# Shaping a nanobody against a Pedobacter DUF4142 protein

The target was a DUF4142 domain-containing protein from Pedobacter: MVYQIMHLFQRHPITLLLLGMLLSACHKEDPTGYDMPVSTFAEVVVRKNVYQIALAQEMELLQHDDNLFTLAAKRKRQSEEFIREISNATSTPENVNNLTLHEEDKSRIMELRTLPGADYREGLITLLMDADQELIALHVKASSSTGVADESIRNWAAGKLPLLKENLNEVQQIK

The starting binder was a nanobody of 113 residues: QVQLQESGGGLVQAGGSLRLSCAASGNISIFDSMGWYRQAPGKEREFVAAILIFDLTAYADSVKGRFTISRDNAKNTVYLQMNSLKPEDTAVYYCASGSLEYWGQGTQVTVSS

The two are predicted to dock like this:
């Protein structure tokens, strides 16, 4: 029952974070109140930004005078920077050859591609907004008093929030 | 900086096959998407096929089922296998990055009836 409910909540970043927190409830207590491991945060940032790059490449399939097409290069570069910055900040080697598109994210793109014309574009906008909201929620949690214990990582996460919120606003205003 | 070089064009009878290659050099990333475009005389350049991150592919409706795009990352080369060619496929074929920032010089494909 719980596992079926969790699949229904895959669209909401708060639900994903709550699932992660439930699994983390079996971890040793952090005496500072922080409960998001740095490695978990970094892995999710990388996964979410790989998905953002995949979505930007879907935007590149639109006609080149489409407002979404013109946004794709900026989005792709931003996500590449997120991946590089978090890898450096956590002293994990950046290896783009080892990156994978999570099967759930791939499935969302494959479902998107079943949609014709204007429905495809509307679906892409929805996926972009959902992905932007998930990143915002992740960075809000990571920078919070119950987020990541490492202060420099909390500061990095918070510092990215203006850009992430701008990205969401840009997609919300696409006609 | 990326440089793209097409090869494999030529003259072929209708129903025949050709394989185009696009060798890429310079600062190539696994995140770079690549595509094929074509331009027939007197017509606008049109999308043919793209290969994206993790080998996701997309095709123009006019070529689906006949053309196959693939990539060899070890050689930094993208291929377009063109089968069941029609005279309407006659064009200069260009390799391009997905952003359309980088283009090859083009290779002529001519399909005789």
């Amino acid at each position: 029952m719980v596992y079926q409910i969790m699949h229904l909540f895959q669209r909401h970043p708060i639900t994903l974070l709550l699932l992660g927190m439930l699994l983390s409830a079996c971890h040793k207590e952090d005496p500072t109140g922080y409960d998001m491991p740095v490695s978990t945060f970094a892995e999710v940032v990388v996964r979410k930004n790989v998905y953002q790059i995949a979505l930007a490449q879907e935007m590149e399939l639109l006609q080149h005078d489409d407002n979404l097409f013109t946004l794709a290069a900026k989005r792709k570069r931003q996500s590449e920077e997120f991946i590089r910055e978090i890898s450096n900040a956590t002293s994990t080697p950046e290896n783009v050859n080892n990156l994978t598109l999570h099967e759930e994210d791939k499935s969302r793109i494959m479902e998107l591609r079943t949609l014709p014309g204007a429905d495809y574009r509307e679906g892409l906008i929805t996926l972009l907004m959902d992905a932007d909201q998930e990143l915002i929620a992740l960075h809000v949690k990571a920078s919070s008093s119950t987020g990541v214990a490492d202060e420099s990582i909390r500061n990095w996460a918070a510092g990215k929030l203006p850009l992430l919120k701008e990205n969401l606003n840009e997609v919300q205003q696409i006609k | 900086q990326v440089q793209l070089q097409e090869s494999g064009g030529g003259l072929v009878q209708a129903g025949g096959s050709l394989r185009l290659s696009c060798a890429a050099s310079g600062n190539i990333s696994i995140f770079d998407s690549m595509g094929w475009y074509r331009q027939a005389p007197g017509k606008e350049r049109e999308f043919v096929a793209a290969i994206l991150i993790f080998d996701l592919t997309a095709y123009a409706d006019s070529v689906k089922g006949r053309f196959t795009i693939s990539r060899d990352n070890a050689k930094n080369t993208v291929y377009l296998q063109m089968n069941s060619l029609k005279p309407e496929d006659t064009a200069v074929y260009y390799c391009a990055s997905g952003s359309l920032e980088y283009w090859g010089q083009g290779t002529q494909v001519t399909v005789s009836s």

We will number residues sequentially along each chain, without an antibody numbering scheme. Nothing here was measured: both the structures and the outcomes are computational predictions.

The site consisted mostly of helices, with a loop running through target L99, T100 and L101. The nanobody's CDR1 lay against target I53, Q57, E60, E80, V96 and L99. CDR2 reached from target V50 and that loop across to L61 and R113, while CDR3 rested on target F69. Each variant was made from the best design so far, which we will call the incumbent.

## Around target E60 and F69

We begin with S33G in CDR1, which performed about as well as the starting design in silico. The serine had leaned on target Q57 and hydrogen-bonded to E60, whereas glycine only grazed Q57. Binder F31 also lost its backbone hydrogen bond to target Q57, but binder Y37 picked up target Q63, and binder L56 reached target L101. Those gains may have offset the losses. The starting design remained the incumbent.

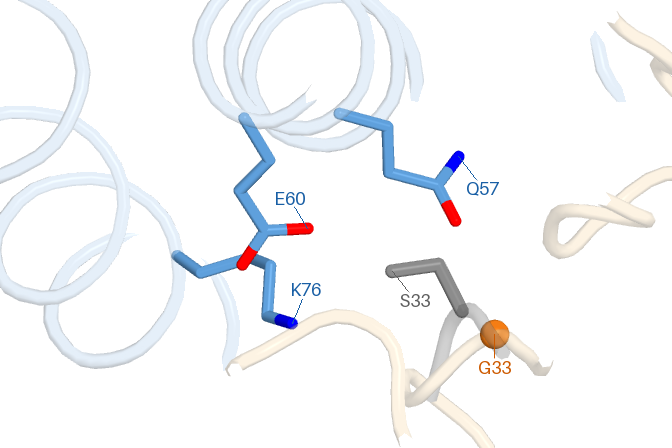
S33G near target Q57, E60 and K76, with the old side chain in gray, the new one in orange and target residues in blue. Here and below, any dashes link polar atoms that lie close in one sampled model; the text goes by what most predictions agree on, which may be fewer bonds.

With G98E in CDR3, the modelled interface deteriorated sharply. Glycine had sat in faint contact with target E60 and F69, and with glutamate the nanobody could no longer be placed reliably. Crowding or repulsion from target E60 is plausible, though we have no dependable structure to check.

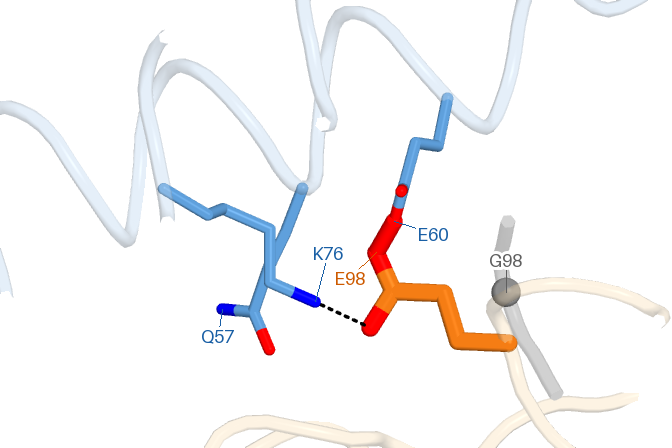
G98E with target Q57, E60 and K76.

Next door, S99T left the modelled interface about as good as before. Serine had brushed target E60 and F69, while threonine, with its extra methyl group, settled against target A73. That contact brought no clear advantage, and the substitution was not kept.

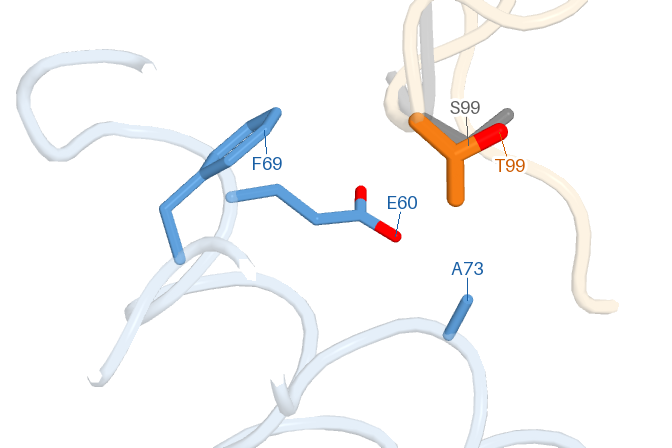
S99T with target E60, F69 and A73.

## CDR2 beside target R113 and Q57

T57W outperformed the starting design in silico and became the incumbent. Both residues hydrogen-bonded to target R113 through their backbone, so the local contacts did not explain the gain. Elsewhere, binder F54 added packing against target I53 and A54, the backbone of binder F31 switched its hydrogen bond from target Q57 to K76, and binder S33 stopped leaning on target Q57. The tryptophan may have helped indirectly, by changing how the loops were seated.

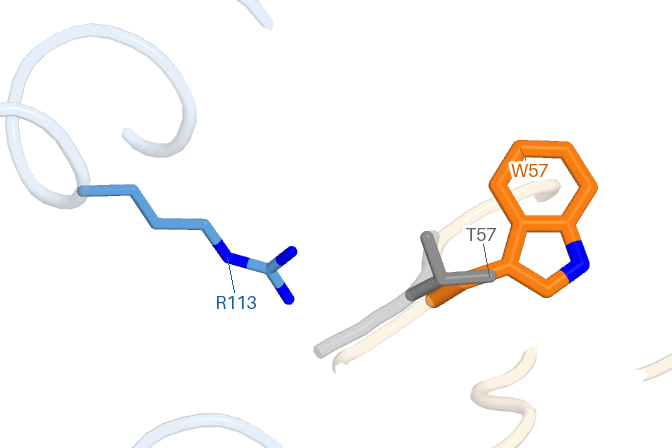
T57W beside target R113.

L52Y underperformed this new incumbent in silico. Leucine had rested on target Q57, and tyrosine reached L61 as well, but binder F31 lost its backbone hydrogen bond to target K76. Perhaps the larger ring nudged CDR1 aside. An added contact at the substituted position did not make a better design, and leucine stayed.

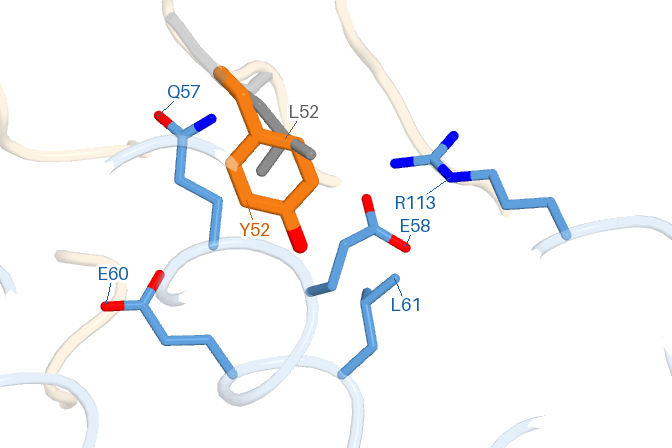
L52Y among target Q57, E58, E60, L61 and R113.

## CDR3 and CDR1, around target H64 and F69

When I30M and L100S were made together, the modelled interface deteriorated. Methionine lay against target V96, just as isoleucine had. Binder L100 had covered target H64 and F69, whereas serine kept only F69, and new contacts between binder Y37 and target Q63 did not make up the difference. The smaller nonpolar surface at binder position 100 is a reasonable suspect, although neither substitution was tested alone.

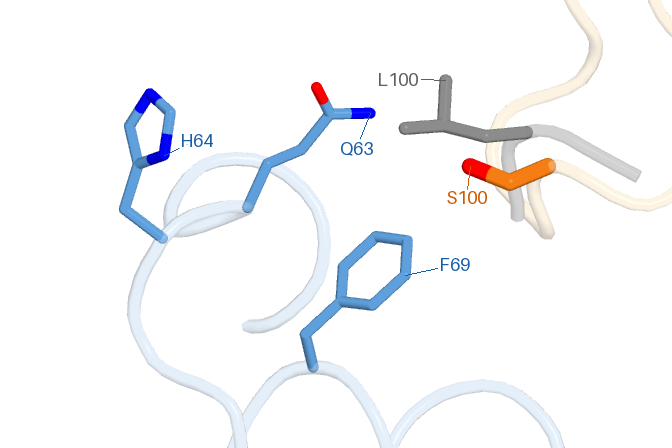
L100S with target Q63, H64 and F69.

The pair S33A and L100G also underperformed in silico. Alanine had no hydroxyl to offer target E60 and only skimmed Q57, while glycine gave up target H64 and scarcely reached F69. Losing the serine had been tolerated in the starting design, which points toward the missing leucine without proving it responsible.

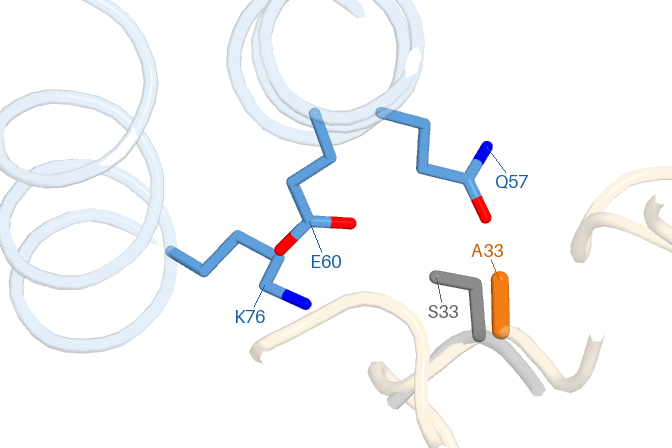
S33A with target Q57, E60 and K76.

Combining S99G with L100M made the modelled interface deteriorate severely. Glycine, like the serine before it, made only glancing contact with target E60 and F69. Methionine held target F69 but lost H64. Binder E101 gained a salt bridge to target R77, while binder D32 came close to target E80, another negative charge. Repulsion, a more flexible CDR3 and the lost packing could all have contributed.

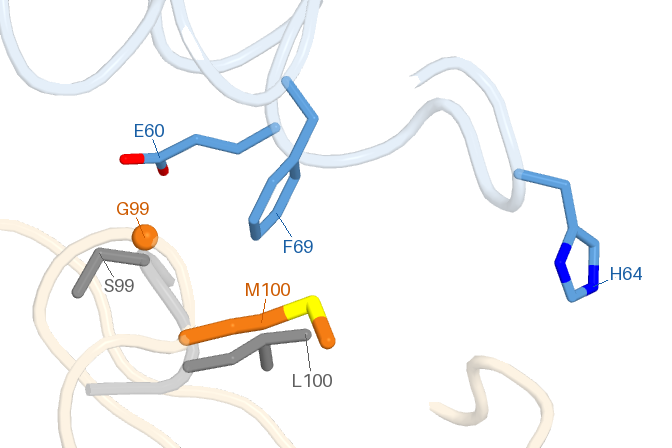
S99G and L100M with target E60, H64 and F69.

S99R, on its own, underperformed by a wide margin in silico. Where serine had lightly touched target E60 and F69, arginine left the prediction without a trustworthy arrangement of the complex. You might have expected a positive charge to suit the nearby glutamate. Since threonine was tolerated, arginine may have been too long, or its charge poorly placed. The incumbent still carried only T57W.

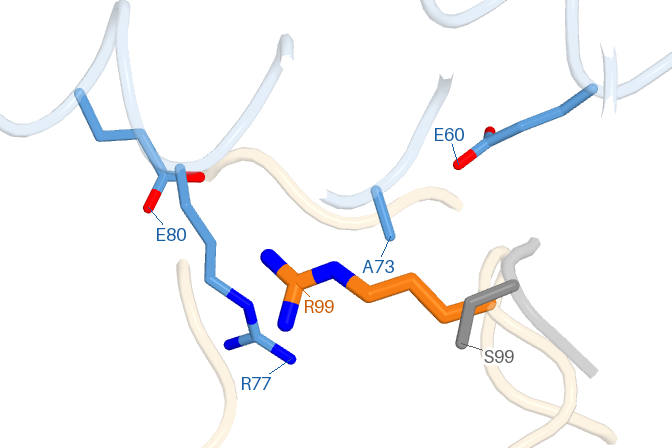
S99R with target E60, A73, R77 and E80.

## Between the target's helices and its L99 loop

The variant carrying F54Y and G98A underperformed in silico. Binder F54 had nestled among target V50, I53, A54, L99, T100 and L101, and tyrosine lost A54 and T100 from that set. Alanine pressed against target E60. In CDR1, binder S33 gained a hydrogen bond to target Q57, but binder S29, F31 and D32 lost their respective contacts with target E80, L99 and K76. A hydroxyl may have suited the largely nonpolar patch poorly, or the added methyl may have shifted the nanobody. This variant could not separate the two.

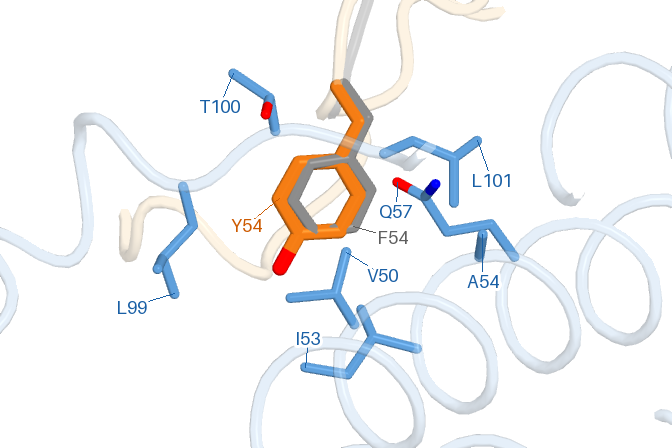
F54Y among target V50, I53, A54, Q57, L99, T100 and L101.

With I30W and I53S together, the modelled interface improved, and both joined T57W in the incumbent. Binder I30 had touched only target V96, whereas tryptophan spread across V96, N97 and L99. At binder position 53, serine kept the backbone hydrogen bond to target Q57 and replaced isoleucine's packing with a side-chain hydrogen bond to the same residue. Each made chemical sense, with a broad ring on a mostly nonpolar surface and a hydroxyl beside an amide, but we can credit only the pair.

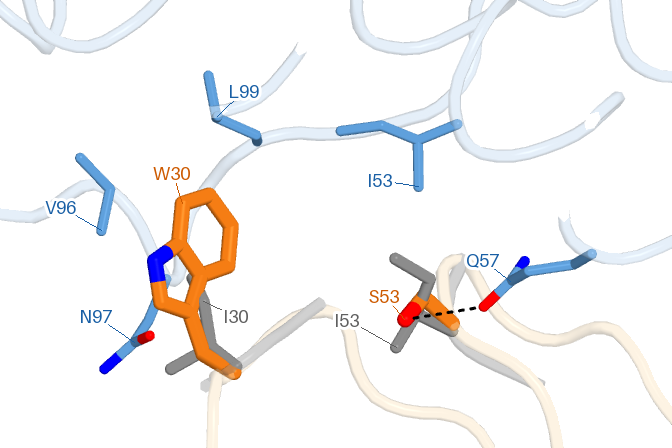
I30W and I53S with target I53, Q57, V96, N97 and L99.

D32Q in CDR1 underperformed that incumbent heavily in silico. Aspartate and glutamine each made only marginal contact with target K76, and binder S33 even gained a hydrogen bond to that lysine. The contacts therefore did not account for so large a drop. One possibility is that the negative charge mattered, since it can attract a lysine without close packing, and binder D32 had formed a salt bridge there in the previous incumbent.

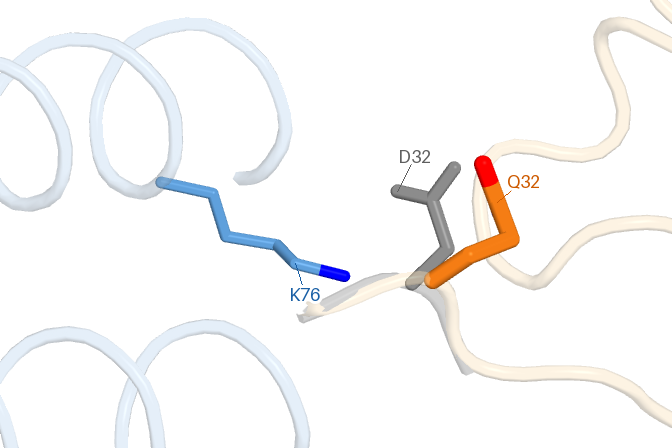
D32Q beside target K76.

After F54L, the modelled interface deteriorated greatly. Leucine retained target V50, I53, A54 and T100 but let go of L99 and L101, and binder L56 came away from target K76. This time the substitution stood alone, so we can say that being hydrophobic was not enough. The phenyl ring probably supplied the reach and flat surface to span helix and loop.

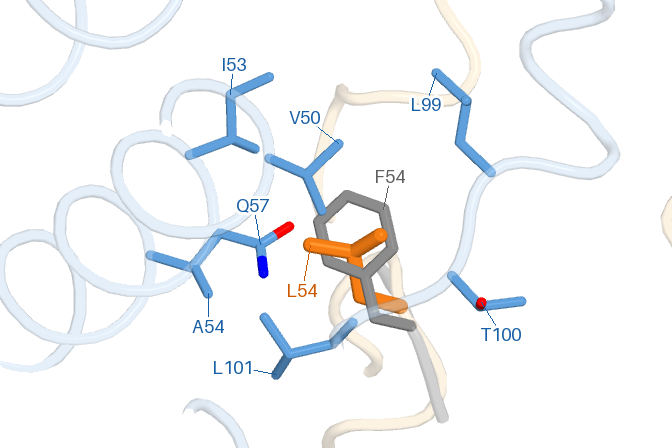
F54L among target V50, I53, A54, Q57, L99, T100 and L101.

## Across target Q57, E60 and E80

S29D paired with L52S underperformed in silico. Binder S29 had hydrogen-bonded to target E80, while aspartate found no lasting partner, as might be expected of an acid near another acid. Serine at binder position 52 gave up most of leucine's contact with target Q57. Binder S33 and L56 gained packing on target Q57 and I109, respectively, and binder F54 lost target T100. Either substitution could have caused the decline, and neither was kept.

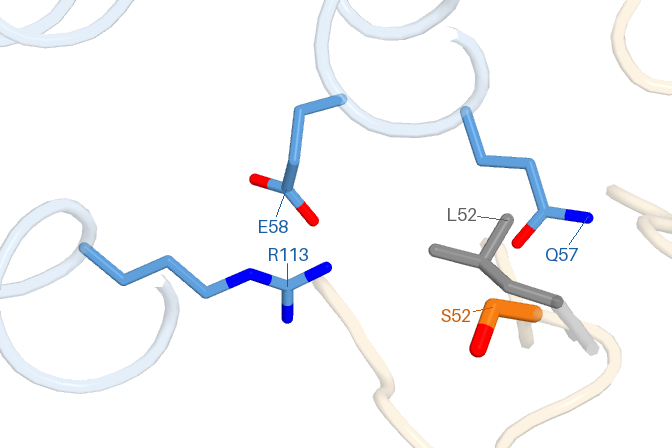
L52S with target Q57, E58 and R113.

G98N brought a steep deterioration of the modelled interface. Glycine's light touch on target E60 and F69 gave way to an asparagine with no consistent contact. There were gains elsewhere, as binder S99 engaged target E60 and A73 and binder Y37 met target Q63, so the contacts explained little. Every variant with a side chain at binder position 98 had fared worse, which suggests that the loop relied on glycine's small size or backbone freedom.

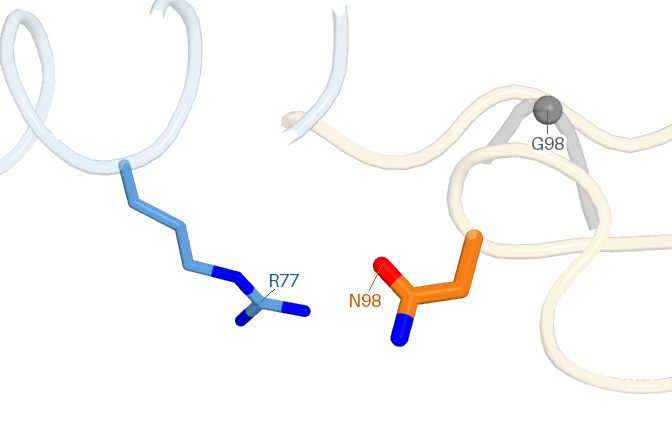
G98N with target R77, showing the old binder superimposed on the new pose.

F31Y outperformed the incumbent in silico and was carried forward. Phenylalanine had lain against target I53, E80 and L99. Tyrosine kept target I53 and E80, left L99, added K76 and R77, and made a backbone hydrogen bond to Q57. Beside it, binder W30 gained target I53 and E80, although binder S29 lost its hydrogen bond to that glutamate. A ring with a polar tip plausibly suited this boundary between nonpolar and charged surface.

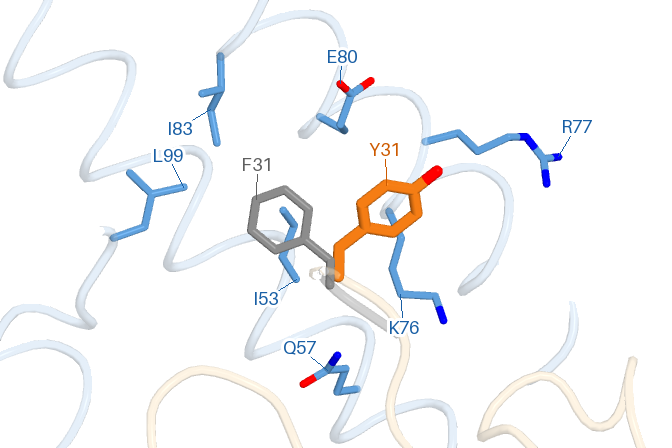
F31Y among target I53, Q57, K76, R77, E80, I83 and L99.

## The interface as a whole

The best design overall carried I30W, F31Y, I53S and T57W: QVQLQESGGGLVQAGGSLRLSCAASGNISWYDSMGWYRQAPGKEREFVAAILSFDLWAYADSVKGRFTISRDNAKNTVYLQMNSLKPEDTAVYYCASGSLEYWGQGTQVTVSS

It far outperformed the starting nanobody in silico, and its interface was predicted with confidence.

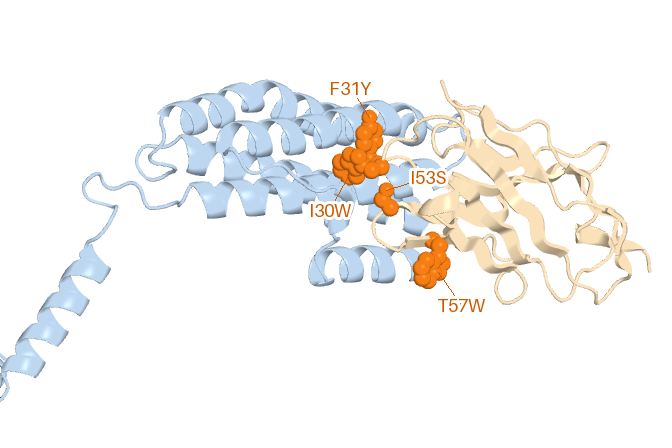
The whole final complex, with the target in pale blue, the binder in pale orange and the side chains that differ from the start as orange spheres.

So what did this target want? The predictions favored aromatic binder residues gathered around target I53. Binder F54 bridged helix and loop, W30 extended toward target I83, V96 and L99, and Y31 faced the charged group of target K76, R77 and E80. They also favored tryptophan at binder position 57, whose backbone bonded to target R113, though the ring's role remained unclear.

Around that core, the favored design used short polar side chains: binder S53 for target Q57, an acidic D32 in a salt bridge with target K76, and S33 for target E60, although glycine had been tolerated there. Remember that binder S53 and W30 were only ever introduced together. Leucine suited binder position 52, against target Q57, and position 100, across target H64 and F69, with the evidence for the latter coming entirely from paired substitutions.

As for what to avoid in the binder, the predictions argued against any of the tested side chains in place of G98, arginine at 99, tyrosine at 52, glutamine in place of D32 and leucine in place of F54. They favored keeping positions 98 and 99 small, with glycine followed by serine or threonine, and placing the large rings in CDR1 and CDR2.